# Reading a nanobody interface on an anti-sigma factor antagonist

The surface this nanobody covers is an acidic patch on an anti-sigma factor antagonist from Rhodospirillales, formed mainly by a strand near the amino terminus and one face of a helix. The nanobody's first two binding loops, CDR1 and CDR2, meet the helix, while CDR3 runs alongside the strand.

Target sequence: MDYGIEVRDLEAVVSMRGRLTFNDHSKLRSLIGEMGENARKRQVLDLSALEFVDSAGIGMLLIAREEMERAAKQFVLRGAAGQVKRVLTVAQLAKIVPIED

Starting nanobody sequence: QVQLQESGGGLVQPGGSLRLSCAASGFTFSSYYMSWVRQAPGEGREWVSYISGKGSFKYYADSVKGRFTIARDNVKNTLYLLMDSLKSDDTAVYYCARVVGIWVGENNTLKFDVWGQGTQVTVSS

In silico complex, binder last:
Amino acid sequence: MDYGIEVRDLEAVVSMRGRLTFNDHSKLRSLIGEMGENARKRQVLDLSALEFVDSAGIGMLLIAREEMERAAKQFVLRGAAGQVKRVLTVAQLAKIVPIED
Amino acid sequence: QVQLQESGGGLVQPGGSLRLSCAASGFTFSSYYMSWVRQAPGEGREWVSYISGKGSFKYYADSVKGRFTIARDNVKNTLYLLMDSLKSDDTAVYYCARVVGIWVGENNTLKFDVWGQGTQVTVSS
């Protein structure tokens, strides 16, 4: 998994590309720390370039949500498609994390 | 006016040390990642280190890891690069740059919107 962070006027946009699996846990831990540190209260995770996510990946997104809550930040998902959208739907992630389109 | 002003470059012998400074003005310094970028003669620009807004996250290119230390003082709005164990390969113009985007992959790439004028570092006997 590769990721990008762009800090904008009202939000930080985090883009993910490739596959989100357990092998990405240290990268994602670093990303979560950077999301908590930046000056924006709104953190948008753009999943439009993410091609695959598994159950470990879903668990890591839930950790990100918990850490943003601890940092008093909004955490929203955007742009999931294909397999990623199907997995998020089956896991009922919208009940826990706001999803915007 | 957003401005970045580097200082502290000079001539130093191999194995020596040098401290670069970058004074920032015209923006909320602590809200931005900052970076040191160097350009050796006949080469493109390469980032050597970058640091998060609060300073909690510091990153180094493999070529300088363990020898260079990035730091910032958010009260004085100043970015630092402490350079130890200098080698001739470290000879370059060193720029201070404000980061507006980071891409983390096999190789990390940064996007910059403001640059300083650069300060020359020369490592020779």

All structures and binding outcomes here come from computation rather than measurement. Residues are numbered sequentially along each chain, not by an antibody scheme. Every substitution is in the nanobody, and each candidate is compared with the template, the best design so far.

## The helix face and the neighbouring strand

Q: Tyr33 in CDR1 hydrogen-bonds to the target's Glu34. Should I expect Tyr33Trp to boost binding?

A: No, expect essentially no change. Tryptophan rests against Glu34 without the hydrogen bond, and the nanobody's Phe57 loses its contact with that glutamate. Packing by the larger ring may offset these losses. The starting design remains the template.

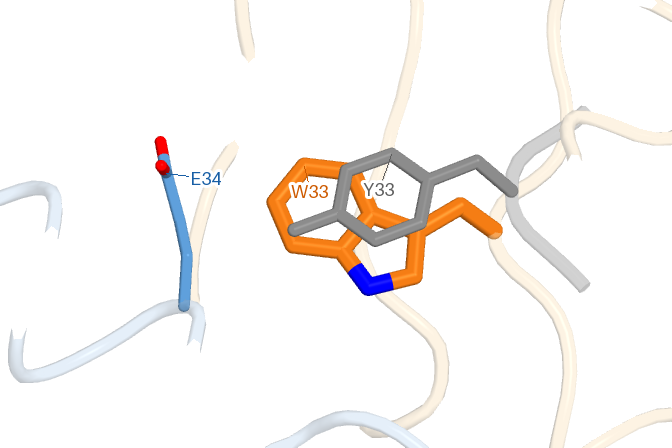
Tyr33Trp beside target Glu34, with the old side chain in gray, the new one in orange and the target in blue. Each close-up shows one of several predicted models, with close polar atoms joined by dashes; the text counts only contacts that most of the models share.

Q: In CDR3, Ile102 shares a backbone hydrogen bond with target Ile5, and Gly105 grazes target Asp2. Any binding benefit from Ile102Met with Gly105Glu?

A: None. The pair is a severe predicted liability. No reliable bound arrangement emerges, so there are no new contacts to inspect. A glutamate near Asp2 could be repelled, or the loop may need glycine's flexibility, but neither substitution can be blamed alone.

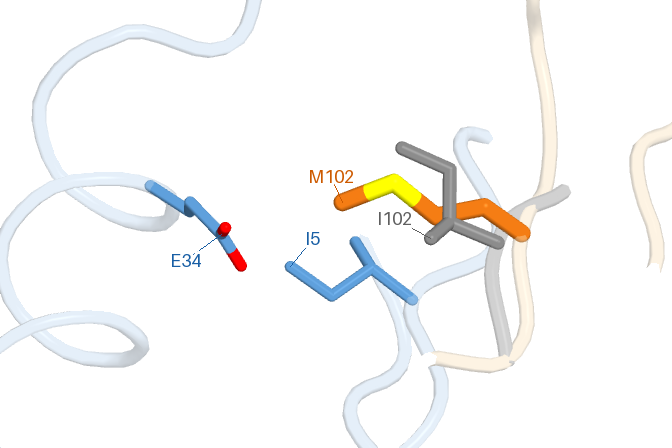
Ile102Met with target Ile5 and Glu34.

Q: Tyr33 in CDR1 and Tyr59 in CDR2 both hydrogen-bond to target Glu34. What's the binding outcome of Tyr33Arg with Tyr59Val?

A: A predicted reduction. Arg33 lies against Glu34 and bonds to its backbone, while Val59 makes no lasting contact. The nanobody's Ser31 and Ile102 gain packing, but its Ser56 and Phe57 lose some of their hold on the helix. Removing both rings probably unsettles that part of the interface.

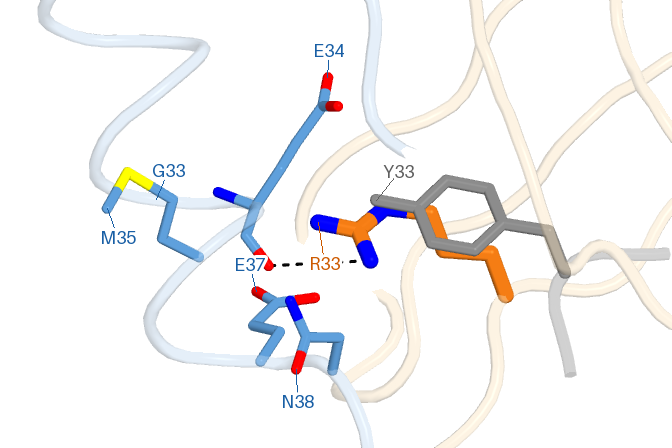
Tyr33Arg with target Gly33, Glu34, Met35, Glu37 and Asn38.

Q: Phe57 in CDR2 covers target Gly33, Glu34 and Glu37, while Leu110 in CDR3 has no consistent target contact. If Phe57His and Leu110Val were made, would binding suffer?

A: Yes, binding is predicted to suffer badly. The nanobody can no longer be placed on the target with confidence. The smaller, more polar histidine may cover the helix poorly, and valine may alter the shape of CDR3, but their effects cannot be separated.

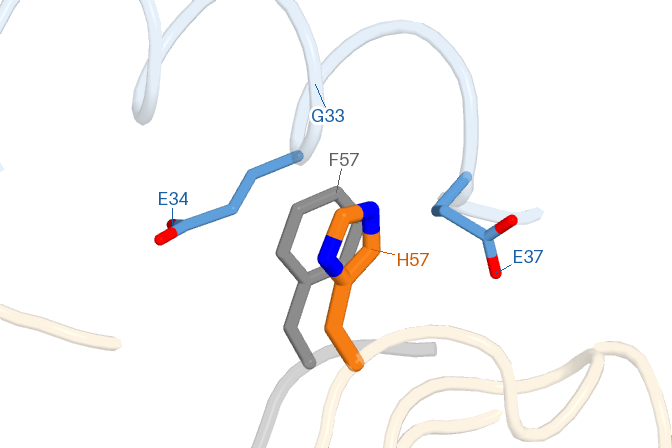
Phe57His with target Gly33, Glu34 and Glu37.

Q: Phe57 lies on the target helix, and Ile102 pairs with the backbone of target Ile5. Should I expect Phe57His with Ile102Phe to boost binding?

A: No, expect a decline. His57 touches target Gly33 and Glu34 but no longer Glu37. Phe102 keeps the backbone bond and adds packing against target Ile5 and Glu34. The nanobody also loses hydrogen bonds from Tyr33 and the Ser56 backbone, suggesting a poorer fit on the helix, to which either substitution could contribute.

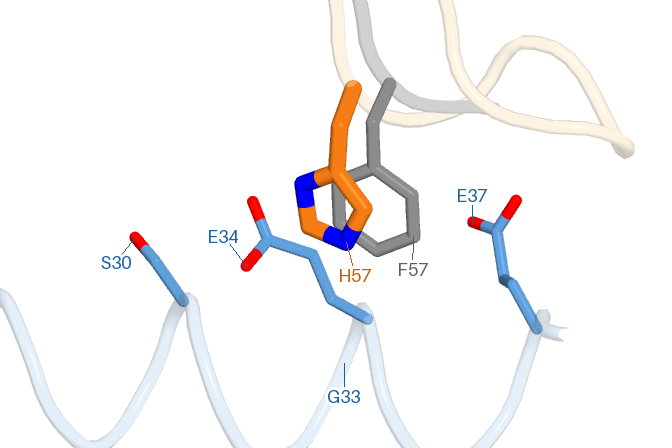
Phe57His with target Ser30, Gly33, Glu34 and Glu37.

Q: Tyr59 in CDR2 offers a hydrogen bond to target Glu34. Any binding benefit from Tyr59His?

A: None. It's a predicted liability. Histidine only brushes Glu34 and is probably too short to stand in for the tyrosine hydroxyl. The same explanation fits the loss of contact with valine at this position.

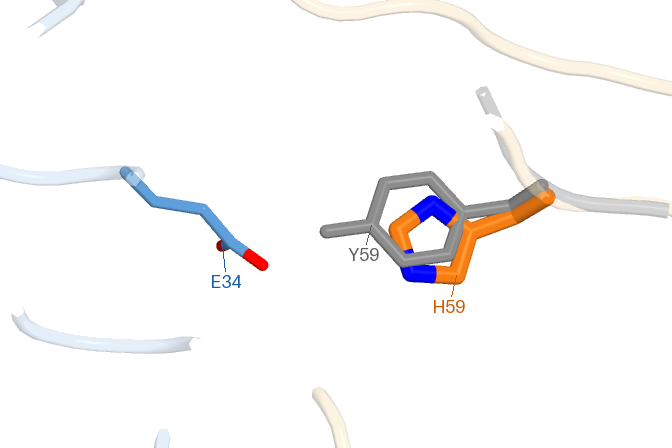
Tyr59His beside target Glu34.

Q: Ile102 joins CDR3 to target Ile5, backbone to backbone. What's the binding outcome of Ile102Pro?

A: A steep predicted reduction, with no dependable model of the complex. Proline lacks the amide hydrogen that a backbone donates to a neighbouring strand, and its ring restricts the chain's shape. Either property could disrupt the pairing.

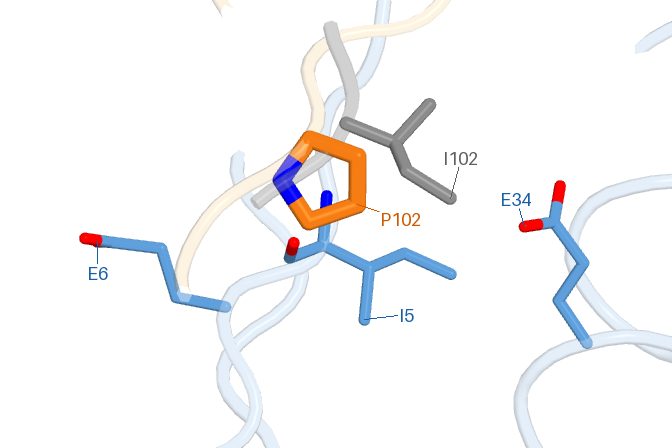
Ile102Pro with target Ile5, Glu6 and Glu34.

Q: Phe57 sits against target Gly33, Glu34 and Glu37, and Lys111 in CDR3 forms a salt bridge with target Glu6. If Phe57Tyr and Lys111Arg were made, would binding suffer?

A: No, predicted binding actually improves. Tyr57 preserves the packing and Arg111 the salt bridge, while a backbone hydrogen bond to Glu37 shifts from the nanobody's Ser56 to its Gly55. These conservative substitutions may refine existing contacts, though neither can take the credit alone. Both enter the template.

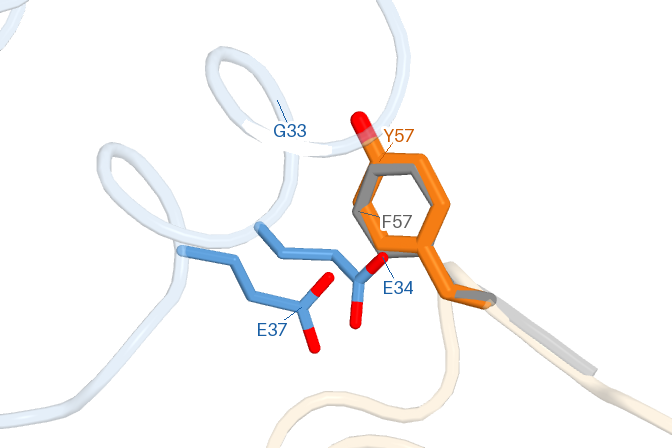
Phe57Tyr with target Gly33, Glu34 and Glu37.

## Along CDR3

Q: Arg111 now supplies the salt bridge to target Glu6. Should I expect Arg111Asp to boost binding?

A: No, expect a decline. Aspartate has no stable contact with the target, and the return of the nanobody's Ser56 backbone bond to target Glu37 does not compensate. Lysine and arginine both pair with Glu6, so reversing the charge is the likely cause.

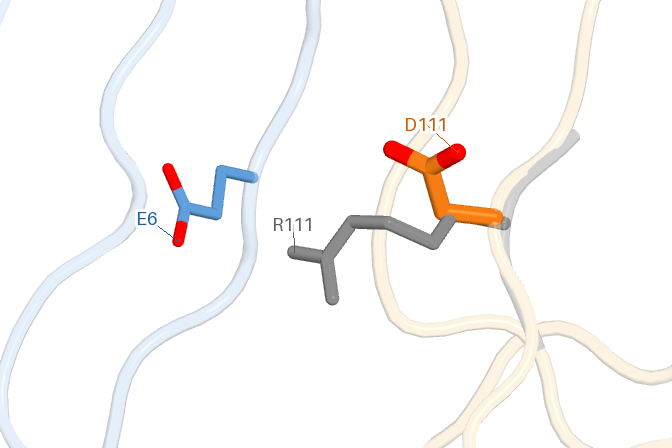
Arg111Asp beside target Glu6.

Q: Asn108 in CDR3 makes no sustained contact with the target. Any binding benefit from Asn108Ile?

A: Yes, a predicted benefit. Isoleucine makes no sustained contact either, and the nanobody's Gly55 loses its backbone bond to target Glu37, so the contacts do not explain the gain. An effect on the loop's shape is one possibility. Ile108 joins the template.

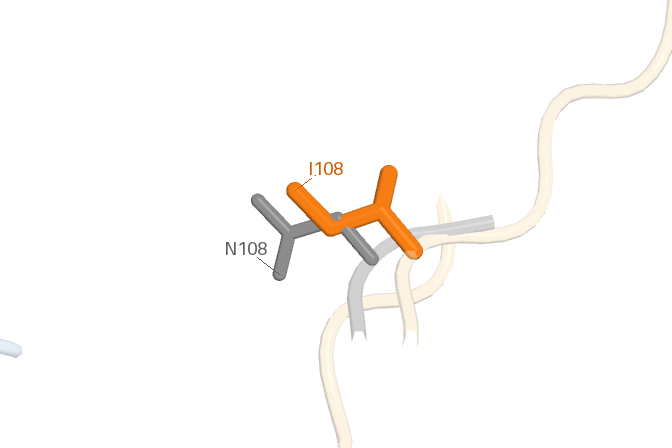
Asn108Ile, with no target residue near enough to be drawn.

Q: Ile102 still holds target Ile5 through its backbone. What's the binding outcome of Ile102Phe on its own?

A: A predicted reduction. Phenylalanine retains the bond and adds packing against Ile5, while the nanobody's Trp103 gains contact with target Ser15. These contacts do not account for the decline, although the bulky ring might strain the loop. More packing need not mean a better design.

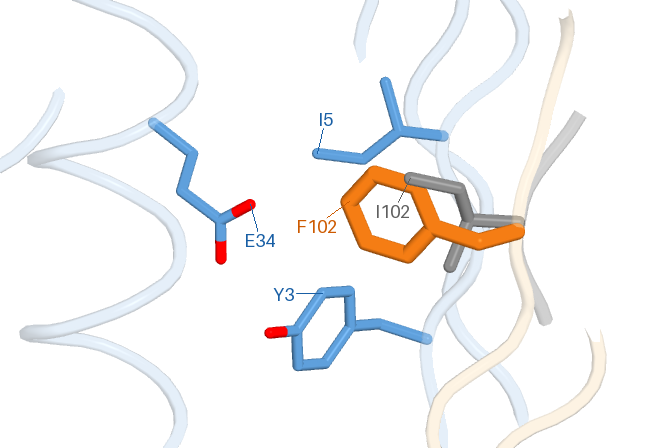
Ile102Phe with target Tyr3, Ile5 and Glu34.

## The helix end and the loop beyond

Q: Ser31 in CDR1 lightly touches Ala39 and Arg40 in the target loop. If Ser31Gly were made, would binding suffer?

A: Yes, binding is expected to suffer. Gly31 gains a backbone hydrogen bond with Ala39, but the nanobody's Tyr33 loses its bond to target Glu34. Since Tyr33Trp gives up that bond without apparent cost, the loss may not be the whole explanation. Glycine could also make CDR1 too flexible.

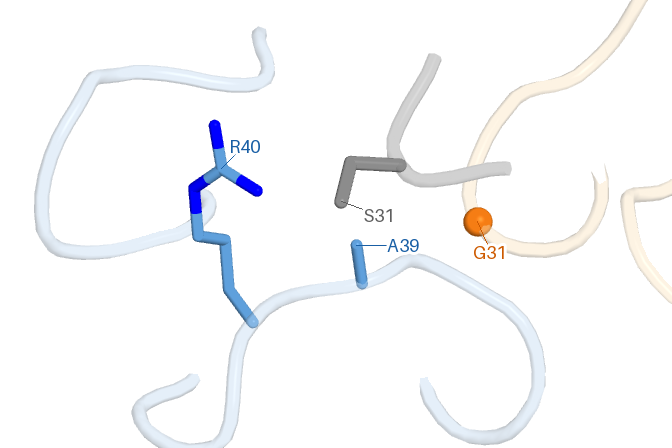
Ser31Gly with target Ala39 and Arg40.

Q: Gly53 in CDR2 makes only glancing contact with target Glu37. Should I expect Gly53Glu to boost binding?

A: Yes, a boost is predicted. Glu53 lies against target Asn38, hydrogen-bonds to the backbone of target Ala39 and forms a salt bridge with target Arg40. Its own backbone bonds to Glu37, and that of the nanobody's Ser31 now bonds to Arg40. Glutamate apparently fills unused space and reaches a positive charge beside the acidic patch. It is carried into the template.

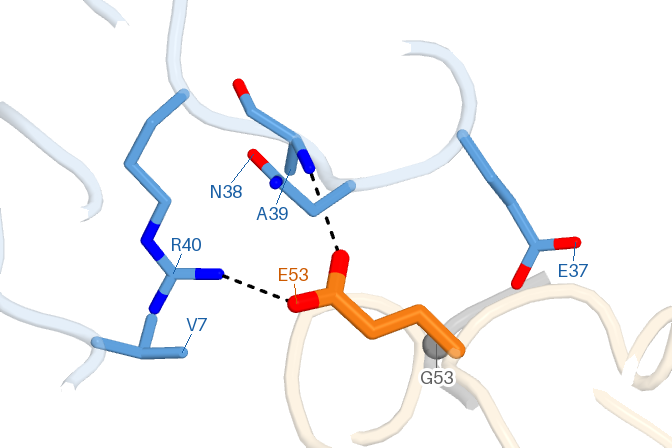
Gly53Glu with target Val7, Glu37, Asn38, Ala39 and Arg40.

Q: Ser52 in CDR2 hydrogen-bonds to target Glu37. Any binding benefit from Ser52Val?

A: None. It's a predicted liability. Valine has no hydroxyl and leans on target Glu34 instead. Glu37 also loses its bond to the nanobody's Ser56 backbone and its packing with Tyr57. A small polar side chain probably suits this charged neighbourhood better than a branched hydrophobic one.

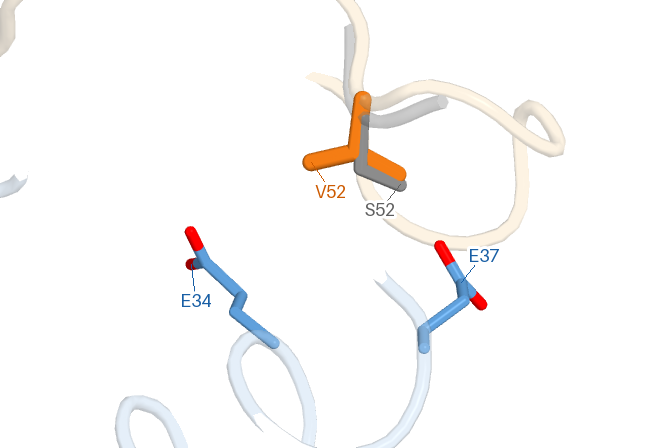
Ser52Val with target Glu34 and Glu37.

Q: Lys54 in CDR2 rests against target Glu37 and bonds to it through its own backbone. What's the binding outcome of Lys54Thr?

A: No meaningful shift is predicted. Threonine keeps both interactions and adds a side-chain hydrogen bond to Glu37, while the nanobody's Ser56 backbone bond disappears. The gain and loss may cancel, and lysine's charge seems dispensable here. The template keeps Lys54.

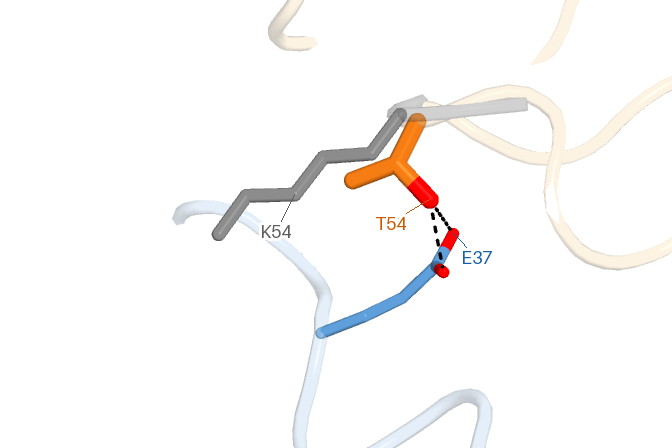
Lys54Thr beside target Glu37.

Q: Tyr32 in CDR1 just reaches target Arg40. If Tyr32Phe were made, would binding suffer?

A: No, it is expected to hold steady. Phenylalanine has the same faint contact with Arg40, which suggests that the hydroxyl contributes little. Tyr32 stays in the template.

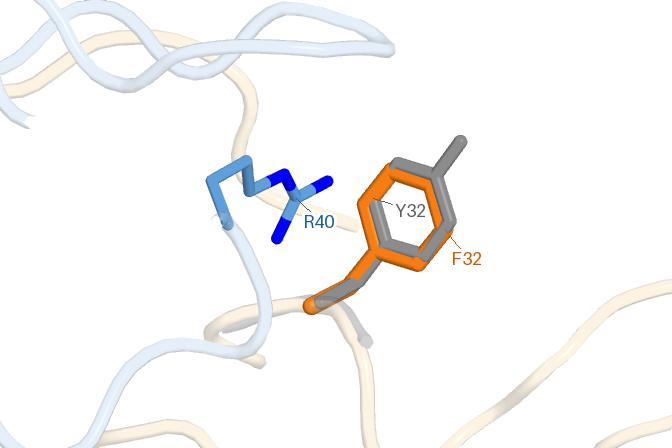
Tyr32Phe beside target Arg40.

## Across the strand and the loop

Q: Val100 in CDR3 shares a backbone hydrogen bond with target Val7. Should I expect Val100Phe to boost binding?

A: No, expect about the same binding. Phenylalanine keeps that bond and adds no contact, so this position probably contributes mainly through its backbone. The template retains valine.

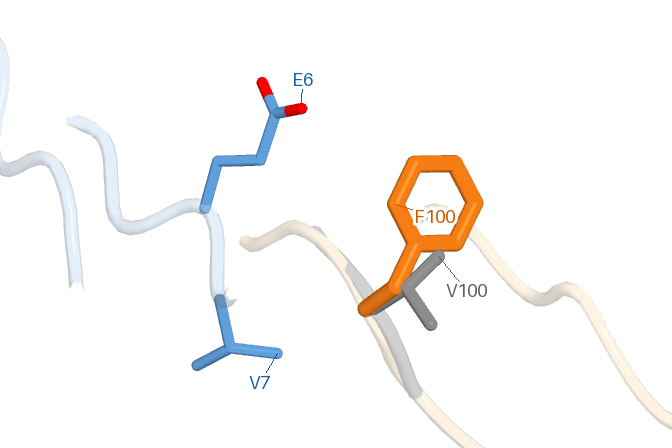
Val100Phe with target Glu6 and Val7.

Q: Glu53 engages the target from Glu37 through Arg40, and Ile102 pairs with target Ile5. Any binding benefit from Glu53Thr with Ile102Phe?

A: None. Together they are a major predicted liability. Thr53 hydrogen-bonds to Glu37 but gives up the loop contacts, including the salt bridge, and the nanobody's Ser31 and Ser56 lose their backbone bonds to the target. Phe102 again keeps its backbone bond and presses on Ile5, with Trp103 reaching target Ser15. Ile102Phe alone is unfavorable in an earlier template, and losing the loop plausibly adds to the damage.

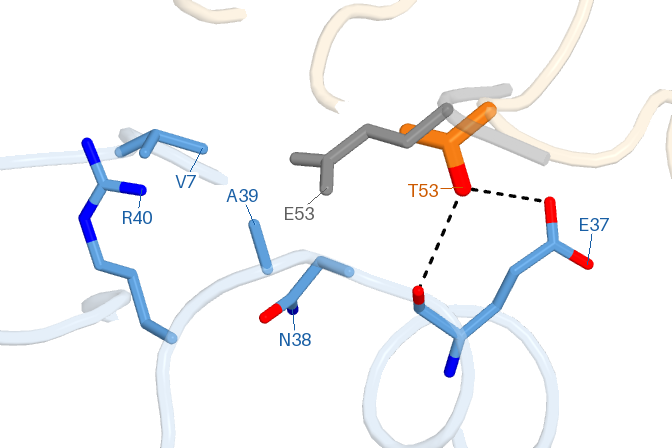
Glu53Thr with target Val7, Glu37, Asn38, Ala39 and Arg40.

## The interface as a whole

The best design carries Gly53Glu, Phe57Tyr, Asn108Ile and Lys111Arg. It is predicted to bind far better than the starting nanobody, and its interface is modelled with confidence.

Final nanobody sequence: QVQLQESGGGLVQPGGSLRLSCAASGFTFSSYYMSWVRQAPGEGREWVSYISEKGSYKYYADSVKGRFTIARDNVKNTLYLLMDSLKSDDTAVYYCARVVGIWVGENITLRFDVWGQGTQVTVSS

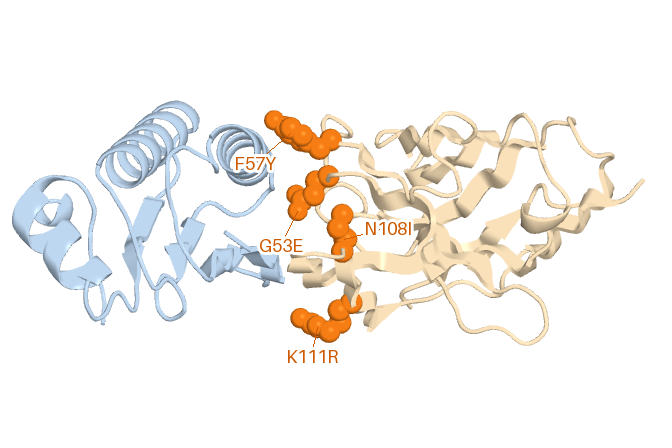
The whole final complex, with the target in pale blue, the nanobody in pale orange and the side chains that differ from the start as orange spheres.

Along the target strand, the predictions favor a CDR3 whose backbone at positions 100, 102 and 104 pairs with target Val7, Ile5 and Tyr3, with the nanobody's Trp103 packed alongside. Isoleucine is the best residue tried at 102, whereas 100 tolerates a ring. Position 111 suits a positive side chain facing target Glu6, and 108 prefers isoleucine to asparagine for reasons the contacts leave open.

On the helix, they favor aromatic side chains at nanobody positions 33 and 57, a tyrosine at 59 to reach target Glu34, and a small hydrogen-bond donor at 52 for target Glu37. A glutamate at 53 extends the interface to the target loop and its Arg40.

In the nanobody, the predictions argue against proline or phenylalanine at 102, a negative charge at 111, valine at 52, histidine at 59 and glycine at 31. Histidine at 57, threonine at 53 and the other substitutions seen only in unfavorable pairs also deserve caution, although their individual effects remain unknown.